Side-chain edits to an antibody Fv directed at a Chloroflexota cupin

The binder covered a patch of strands and adjoining loops on a cupin domain-containing protein from Chloroflexota, where a tryptophan and several small residues lay among charged side chains. All structures and binding effects described here were computed, and none was measured.

Target sequence: MTPILYPNWKEKVVFSAAGPQPQTLVETDKFKAVLVGLEAGQKIPQHPAPIAVYHFLEGTGWMIVNGERFAVAPGVTVVAPHGAKRGVEAETRIAFLGVHGSSGQ

Starting antibody Fv: VH: EVQLQESGPGLVKPSETLSLTCTVSGFSVSSNSVSWVRQPPGKGLEWLGVMFSDDDPYYNSVFKSRLTISKDNSKNQVSLKLSSVTAADTAVYYCARLALLDGKEIYWGQGTLVTVSS VL: DIVLTQSPDSLAVSLGERATINCRASESVLVGRFDALHWFQQKPGQPPKLLIYRASNRASGIPDRFSGSGSRTDFTLTISSLQAEDVAVYYCHQPLKPKQTFGGGTKVEIK

Predicted complex (target, then binder):
Amino acid sequence: MTPILYPNWKEKVVFSAAGPQPQTLVETDKFKAVLVGLEAGQKIPQHPAPIAVYHFLEGTGWMIVNGERFAVAPGVTVVAPHGAKRGVEAETRIAFLGVHGSSGQ
Amino acid sequence: EVQLQESGPGLVKPSETLSLTCTVSGFSVSSNSVSWVRQPPGKGLEWLGVMFSDDDPYYNSVFKSRLTISKDNSKNQVSLKLSSVTAADTAVYYCARLALLDGKEIYWGQGTLVTVSS
Amino acid sequence: DIVLTQSPDSLAVSLGERATINCRASESVLVGRFDALHWFQQKPGQPPKLLIYRASNRASGIPDRFSGSGSRTDFTLTISSLQAEDVAVYYCHQPLKPKQTFGGGTKVEIK
Repeated sequence: MTPILYPNWKEKVVFSAAGPQPQTLVETDKFKAVLVGLEAGQKIPQHPAPIAVYHFLEGTGWMIVNGERFAVAPGVTVVAPHGAKRGVEAETRIAFLGVHGSSGQ
Repeated sequence: EVQLQESGPGLVKPSETLSLTCTVSGFSVSSNSVSWVRQPPGKGLEWLGVMFSDDDPYYNSVFKSRLTISKDNSKNQVSLKLSSVTAADTAVYYCARLALLDGKEIYWGQGTLVTVSS
Repeated sequence: DIVLTQSPDSLAVSLGERATINCRASESVLVGRFDALHWFQQKPGQPPKLLIYRASNRASGIPDRFSGSGSRTDFTLTISSLQAEDVAVYYCHQPLKPKQTFGGGTKVEIK
């Protein structure tokens, strides 16, 4: 794999009236990295997933992990354990970087 | 234009249930949270609970055993029920949108006085 | 639960003089780079009105004599030159936790 440069996340992220549209930065057999945009009022319903790190780049709202609500804003990092249900609720337009482990990890 | 308007009976007898409705225009309760706050006469603001956009309410533990917050997304309404009321529940009741960080998303209703009296 | 403690409970200030109101949070209200702490003004018979959001940002239509400062746990609302219409009760508020709490209020009067 050659190095990949994304010089500006704002040029890669997608916001859509139809809902969140994750944009894959890289996917390997070990992990997947995505940029996700939500318009204000959009949600990612709670769902189980592998261990993940979520870093918020723009906007404010809530991240829910196993029913516990965490306030999010630019600079916030949330770590969701393997198998935890996680979701996002956008108060304003939100952009975040998500890095997920592979299935079963 | 954003408006929140509280409605319901202004007089409730002790031991009965206080029931209020917040009718919202200018934003959708299916996408935004709405909180209930009350103020007893001459006292400060007392937060009761919130209805989040995912239809999941969160209650102040002091009131949790007597308090129900519900919503009707099709009517854009959020409702409050407080059971087994006493004179201590006499207050002005507000519904409000109390955004986390966005000052443009902070709005209060006008409030409605509910008196608990025999 | 985040407890907000306001001081003083009441304050009498001469017209044109400075009024200073403090709010202390029992734990940090910081989320990312922002403080989730807001200030409201309430006059008798009226709902609360937003003055300051995120500790230091004036809401639309609020005169520049109102300013907010502080970070994390210690916050101040300042009225640089008190006017007659500023007689009210002032509340700090944090929505950071799902249980969204208010300070006990500070009543400001003309001396």

Numbering is sequential along each chain, and residues without a heavy-chain or light-chain label belong to the target. In the starting model, heavy-chain Phe52 rested against Trp62 and Arg69, and heavy-chain Asp54 formed a salt bridge with Arg69. In CDR-H3, heavy-chain Leu100 touched Ala71 and made a backbone hydrogen bond to Glu91, while heavy-chain Leu101 met Thr60. Light-chain Val31 covered Ala71 and Val72.

1. With heavy-chain F52L+L101F, the binder was predicted to hold the target far more loosely. No reliable pose emerged, so the new contacts were unknown. Removing the aromatic ring from Trp62 and Arg69 may have been costly, but so may the added bulk at Thr60.

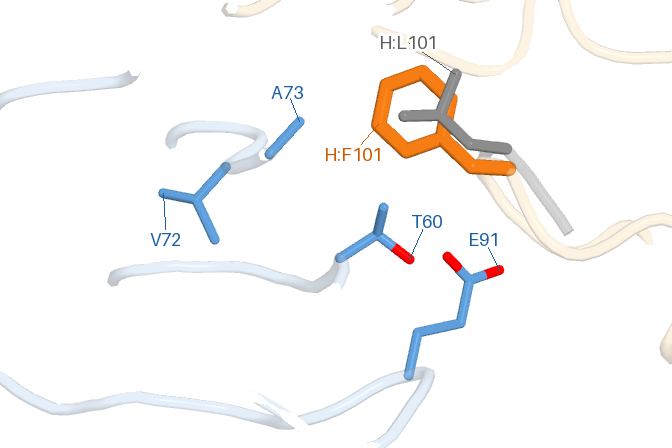
Heavy-chain L101F is shown near Thr60, Val72, Ala73 and Glu91, with the old side chain gray, the new one orange and target residues blue. These views use one predicted model apiece and draw its polar contacts as dashes; some don't hold up in repeat predictions, and the text doesn't count them.

2. The computed verdict on heavy-chain L100Y+D102S was that it mattered little. Tyrosine kept the backbone hydrogen bond to Glu91 but lost leucine's packing on Ala71. Serine, like the aspartate before it, only grazed the target. Light-chain Arg33 gained a backbone hydrogen bond with Pro74, perhaps offsetting the loss.

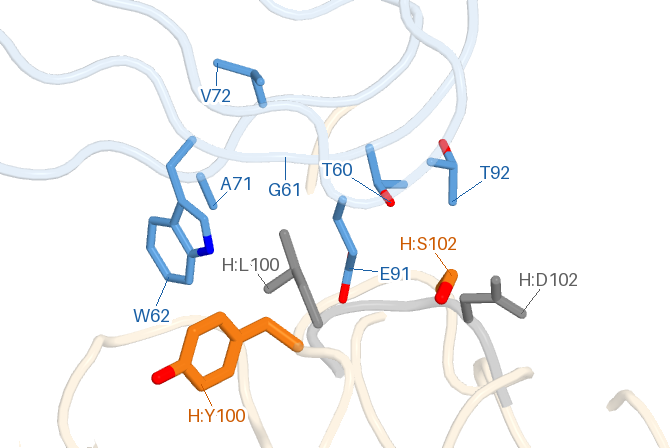
Heavy-chain L100Y+D102S is shown near Thr60, Ala71, Glu91 and Thr92.

3. Heavy-chain A99G+L101F left a weaker predicted binder. Glycine brushed Glu91 as alanine had, and phenylalanine took over leucine's contact with Thr60. Heavy-chain Leu100 gained packing on Gly61 and Trp62, and light-chain Phe34 on Thr60, so the contacts did not explain the decline.

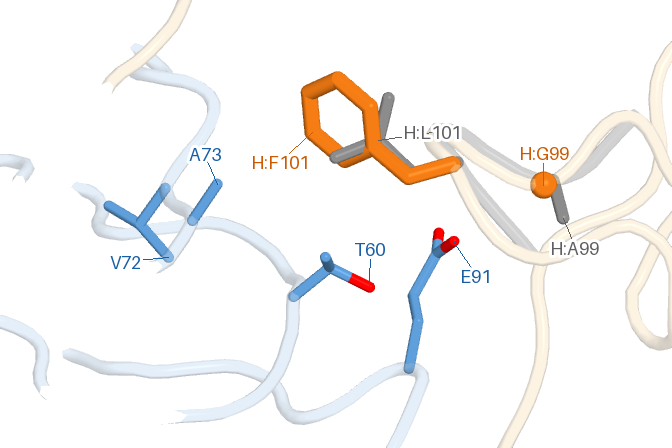
Heavy-chain A99G+L101F is shown near Thr60, Val72, Ala73 and Glu91.

4. The mutant heavy-chain F52Y + light-chain F34L was predicted to bind much like the running best. Tyrosine stayed on Arg69 but left Trp62, and leucine lost phenylalanine's contact with Pro74. New contacts from heavy-chain Leu100 to Trp62 and heavy-chain Asp102 to Glu91 may have compensated.

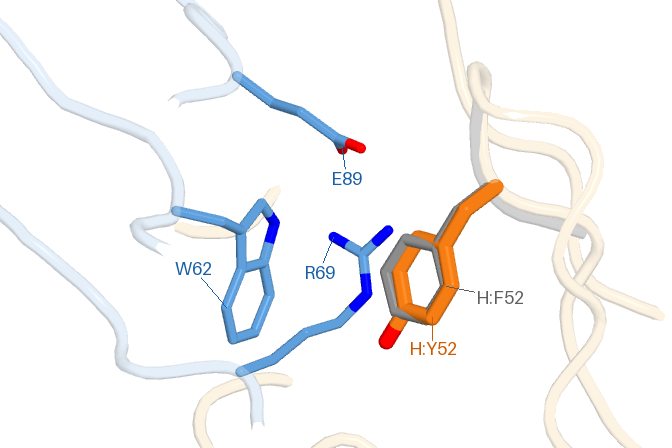
Heavy-chain F52Y is shown near Trp62, Arg69 and Glu89.

5. Modelling judged heavy-chain F52R+L100I strongly detrimental, and the starting design remained the running best. The mutant could not be placed on the target with confidence. Replacing an aromatic ring with a positive charge beside Arg69 was a plausible cause, although the edits were not separated.

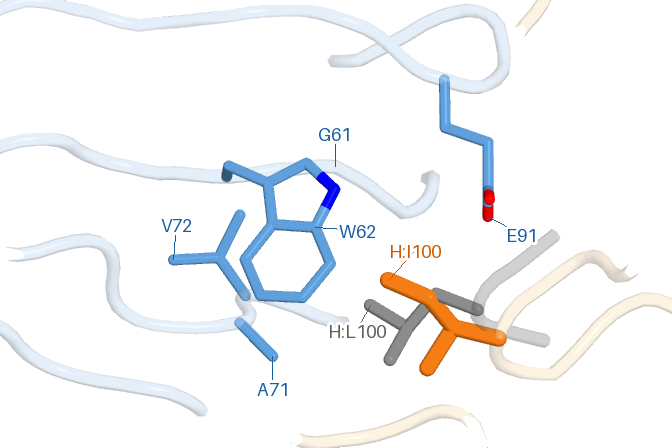
Heavy-chain L100I is shown near Gly61, Trp62, Ala71 and Glu91.

6. Heavy-chain L100I + light-chain F34S made a stronger predicted binder, which became the running best. Isoleucine kept the Ala71 contact and the backbone hydrogen bond, and added packing on Gly61, Trp62 and Glu91. Its branch near the backbone may have fitted this patch better. Serine gave up Pro74 and found no lasting partner, suggesting that the light-chain ring was dispensable, though neither edit could be credited alone.

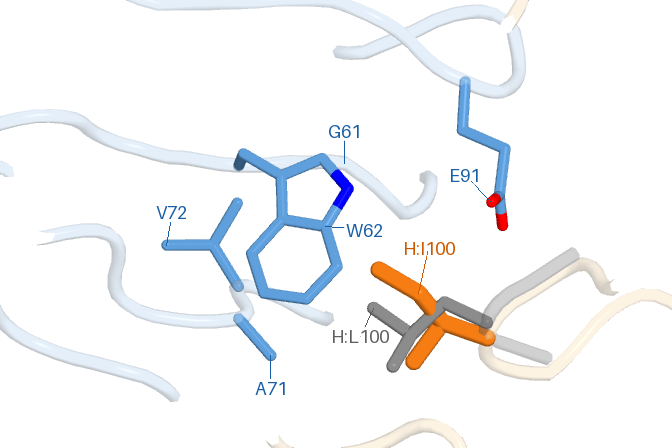
Heavy-chain L100I is shown with Gly61, Trp62, Ala71, Val72 and Glu91.

7. With heavy-chain I100H + light-chain P98F, modelled binding was far looser. Histidine packed only on Glu91 and lost the backbone hydrogen bond, while heavy-chain Leu101 took over Gly61, Trp62 and Ala71. Proline had lain against Trp62 and Arg69, whereas the larger phenylalanine met Glu68 and Arg69. Heavy-chain Phe52 also lost Trp62, suggesting a shifted interface.

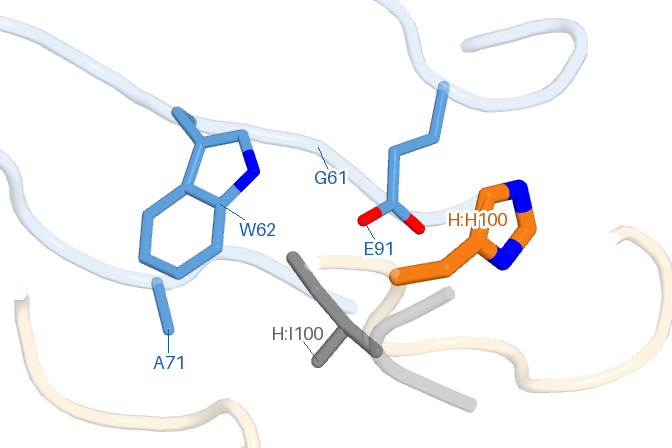
Heavy-chain I100H is shown near Gly61, Trp62, Ala71 and Glu91.

8. The predicted effect of heavy-chain G103P + light-chain N57T was inconsequential, and the pair was not kept. Neither position engaged the target consistently before or after the edits, which probably explained the tolerance.

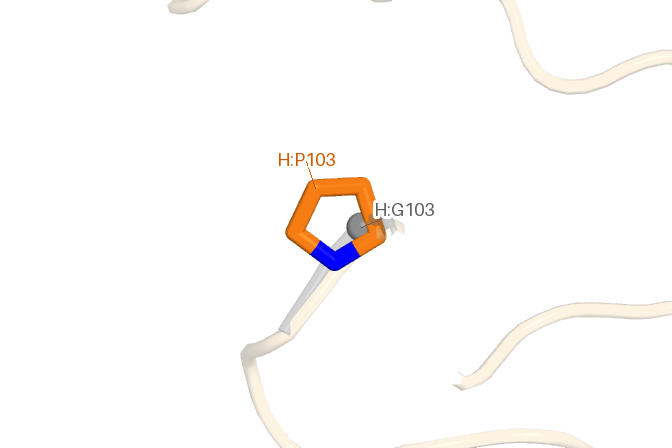
Heavy-chain G103P is shown with no target residue close enough to draw.

9. Heavy-chain I100V + light-chain P98F left a far weaker binder in the model. Valine packed only on Glu91, without the backbone hydrogen bond, and phenylalanine again met Glu68 in place of Trp62. Heavy-chain Leu101 and Phe52 changed partners as in mutant 7. The recurrence cast suspicion on the shared proline edit, but both mutants also lacked the isoleucine.

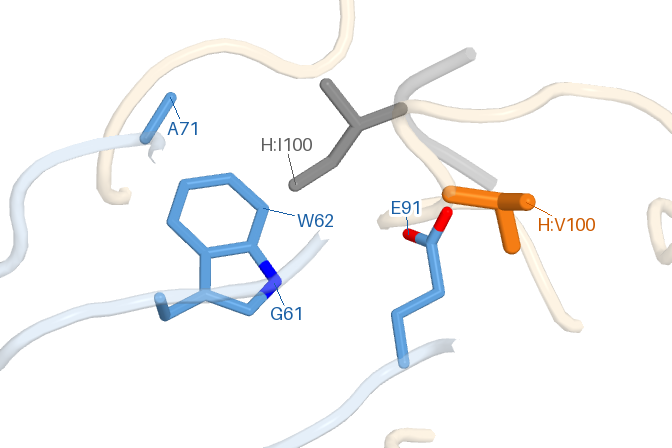
Heavy-chain I100V is shown near Gly61, Trp62, Ala71 and Glu91.

10. The heavy-chain R97M+I100N mutant was expected to bind more loosely. Methionine lost arginine's faint contact with Glu91. Asparagine still packed on Glu91 but gave up the backbone hydrogen bond and the contacts with Gly61, Trp62 and Ala71. A polar amide probably suited that largely nonpolar patch poorly, and removing a positive charge near Glu91 may also have hurt.

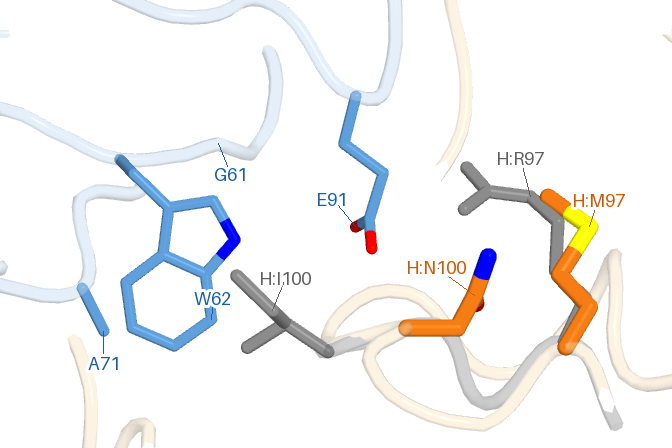
Heavy-chain R97M+I100N is shown near Gly61, Trp62, Ala71 and Glu91.

11. The computed verdict on heavy-chain D54L+I100L was detrimental. Leucine in place of aspartate lay against Lys43 and Glu89, removing a like-charge pairing with Glu89 but also the salt bridge to Arg69. The second edit narrowed isoleucine's broad packing to Ala71, with the backbone hydrogen bond intact. Either loss could have accounted for the result.

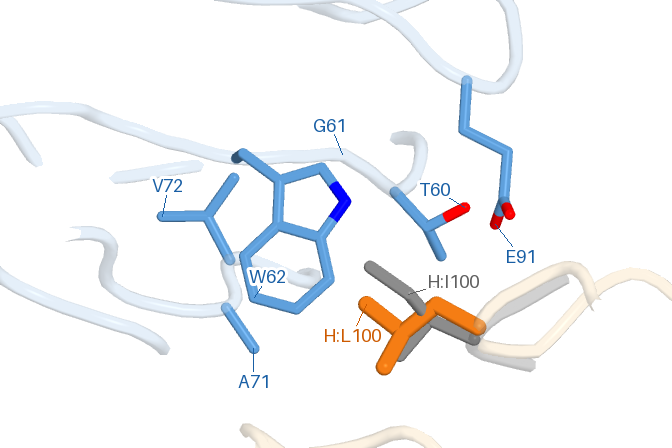
Heavy-chain I100L is shown near Gly61, Trp62, Ala71 and Glu91.

12. Heavy-chain A99G+L101A gave a stronger predicted binder, and both edits were carried forward. Glycine eased away from Glu91, and the new alanine still reached Thr60. Heavy-chain Ile100 now packed on Thr60 and Trp62, giving up its packing on Gly61, Ala71 and Glu91, while heavy-chain Glu105 came against the like-charged Glu91. Mutant 3 had paired the same glycine with phenylalanine, so a small side chain beside Thr60 seemed preferable, although the backgrounds differed.

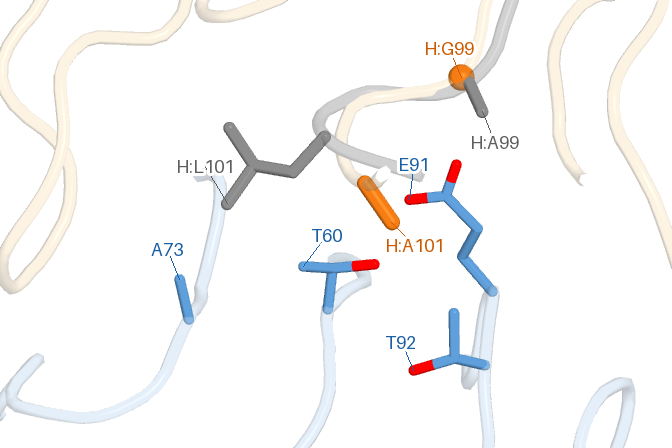
Heavy-chain A99G+L101A is shown near Thr60, Ala73, Glu91 and Thr92.

13. With light-chain V31I+Q100T, the binder was predicted to hold the target more loosely. Isoleucine kept valine's contacts with Ala71, Val72 and Ala73 and extended to Val76. However, threonine lost glutamine's slight touch on Trp62, and light-chain Pro98 came off Arg69. The extra bulk may have nudged the light chain out of place.

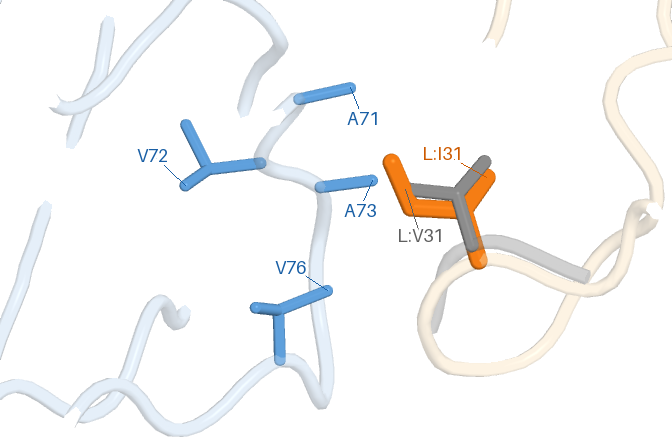
Light-chain V31I is shown near Ala71, Val72, Ala73 and Val76.

14. Modelling found heavy-chain I100V + light-chain P98R severely detrimental. Valine packed on Glu91 but lost Thr60, Trp62 and the backbone hydrogen bond. Arginine lost proline's contact with Trp62 and lay against Arg69, where repulsion was likely. Heavy-chain Phe52 also left Trp62, so the packing around that ring was broadly undone.

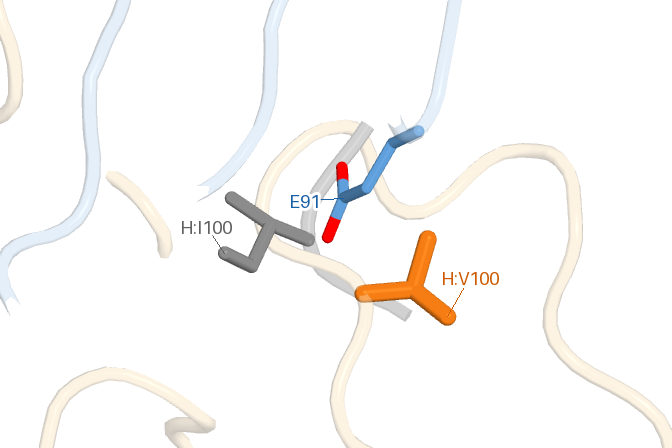
Heavy-chain I100V is shown near Glu91, with the old binder laid onto the new pose.

15. Heavy-chain G99A + light-chain V31H left a far weaker predicted binder. Alanine, like glycine, only skimmed Glu91. Histidine kept valine's contacts, adding Val76 and a hydrogen bond to the Ala71 backbone. These gains did not explain the decline, although the parallel with mutant 13 suggested that side chains larger than valine fitted poorly.

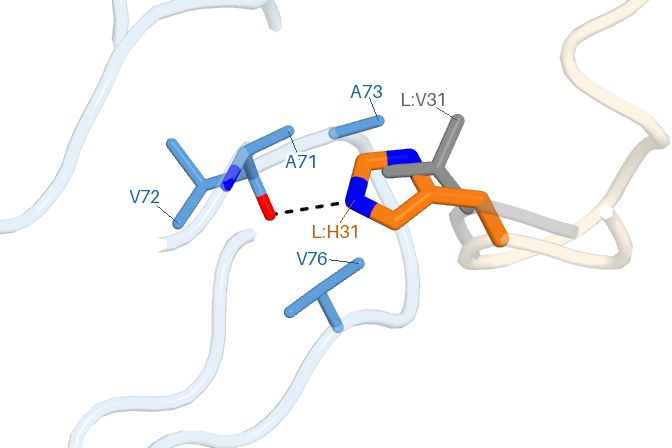
Light-chain V31H is shown near Ala71, Val72, Ala73 and Val76.

16. The heavy-chain F52L+R97S mutant was computed to bind far more loosely and yielded no dependable pose. The arginine had scarcely reached Glu91, whereas the phenylalanine had rested on Trp62 and Arg69. Together with mutants 1, 4 and 5, this implied a need for a flat aromatic face against the indole and guanidinium groups, though that position was never edited alone.

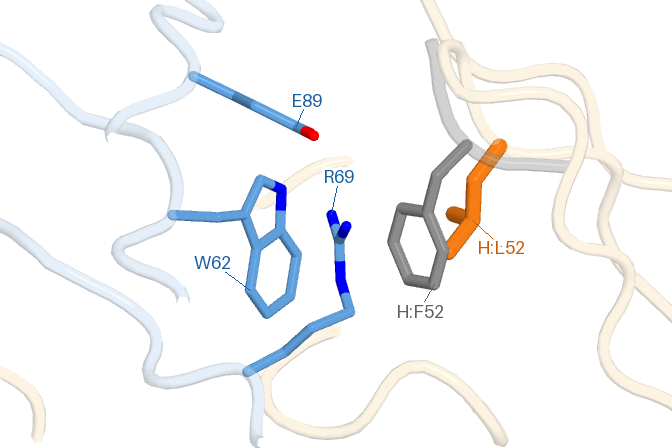
Heavy-chain F52L is shown near Trp62, Arg69 and Glu89.

17. The predicted effect of heavy-chain D56Q+E105S was beneficial, and this mutant became the running best. Glutamine surrendered a salt bridge with Arg69 and made no stable contact, but heavy-chain Asp54 still paired with that arginine. Serine lost Thr92 and stayed against Glu91 without glutamate's negative charge. Relief of that repulsion was a plausible reason, although the gain belonged to the pair.

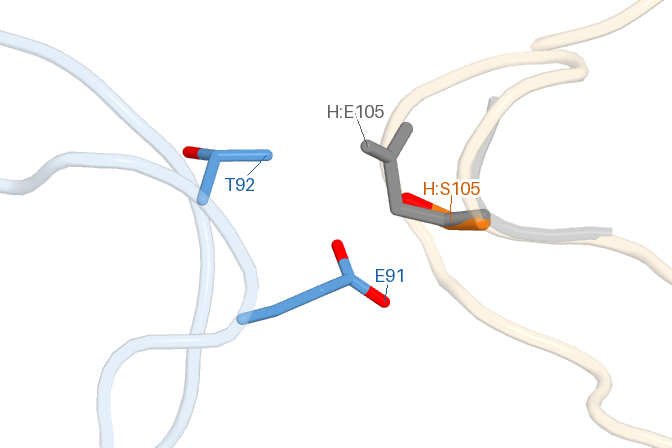
Heavy-chain E105S is shown near Glu91 and Thr92.

18. Heavy-chain Y58W + light-chain R33P made a weaker binder in the model. Tryptophan settled on Arg69, which tyrosine had only grazed. Proline lost arginine's backbone hydrogen bond with Pro74 and most of its packing there. Proline has no amide hydrogen to donate and restricts the backbone, costs that may have outweighed the new contact.

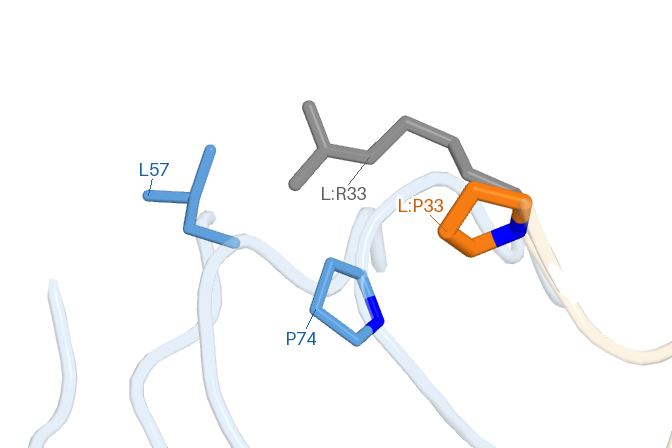
Light-chain R33P is shown near the target's Leu57 and Pro74.

The best design overall was mutant 17, which was predicted to bind far better than the start and had a confidently modelled interface. It carried heavy-chain D56Q+A99G+L100I+L101A+E105S and light-chain F34S.

Final sequence: VH: EVQLQESGPGLVKPSETLSLTCTVSGFSVSSNSVSWVRQPPGKGLEWLGVMFSDDQPYYNSVFKSRLTISKDNSKNQVSLKLSSVTAADTAVYYCARLGIADGKSIYWGQGTLVTVSS VL: DIVLTQSPDSLAVSLGERATINCRASESVLVGRSDALHWFQQKPGQPPKLLIYRASNRASGIPDRFSGSGSRTDFTLTISSLQAEDVAVYYCHQPLKPKQTFGGGTKVEIK

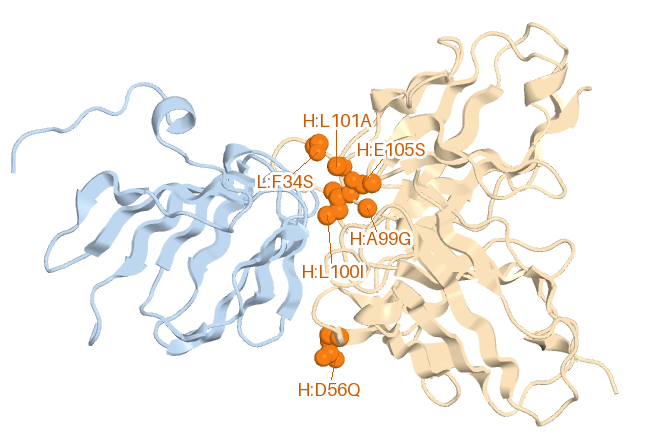
The whole final complex is shown with the target pale blue, the binder pale orange and the side chains that differ from the start as orange spheres.

Because edits came in pairs, the preferences of single positions remained inferences. The predictions favored an interface built around Trp62 and Arg69, with an aromatic ring at heavy-chain 52, a salt-bridging aspartate at heavy-chain 54 and a compact proline at light-chain 98. In CDR-H3 they favored heavy-chain Ile100 between small residues, packing on Thr60 and Trp62 while the loop's backbone bonded to Glu91, and a small neutral residue at heavy-chain 105. Along Ala71 to Pro74, they favored light-chain Val31 and a backbone able to hydrogen bond at light-chain 33. They disfavored nonaromatic residues at heavy-chain 52, added bulk at heavy-chain 101 or light-chain 31 and 98, proline at light-chain 33, an acid against Glu91 and a positive charge against Arg69. Extra contacts alone did not reliably improve predicted binding.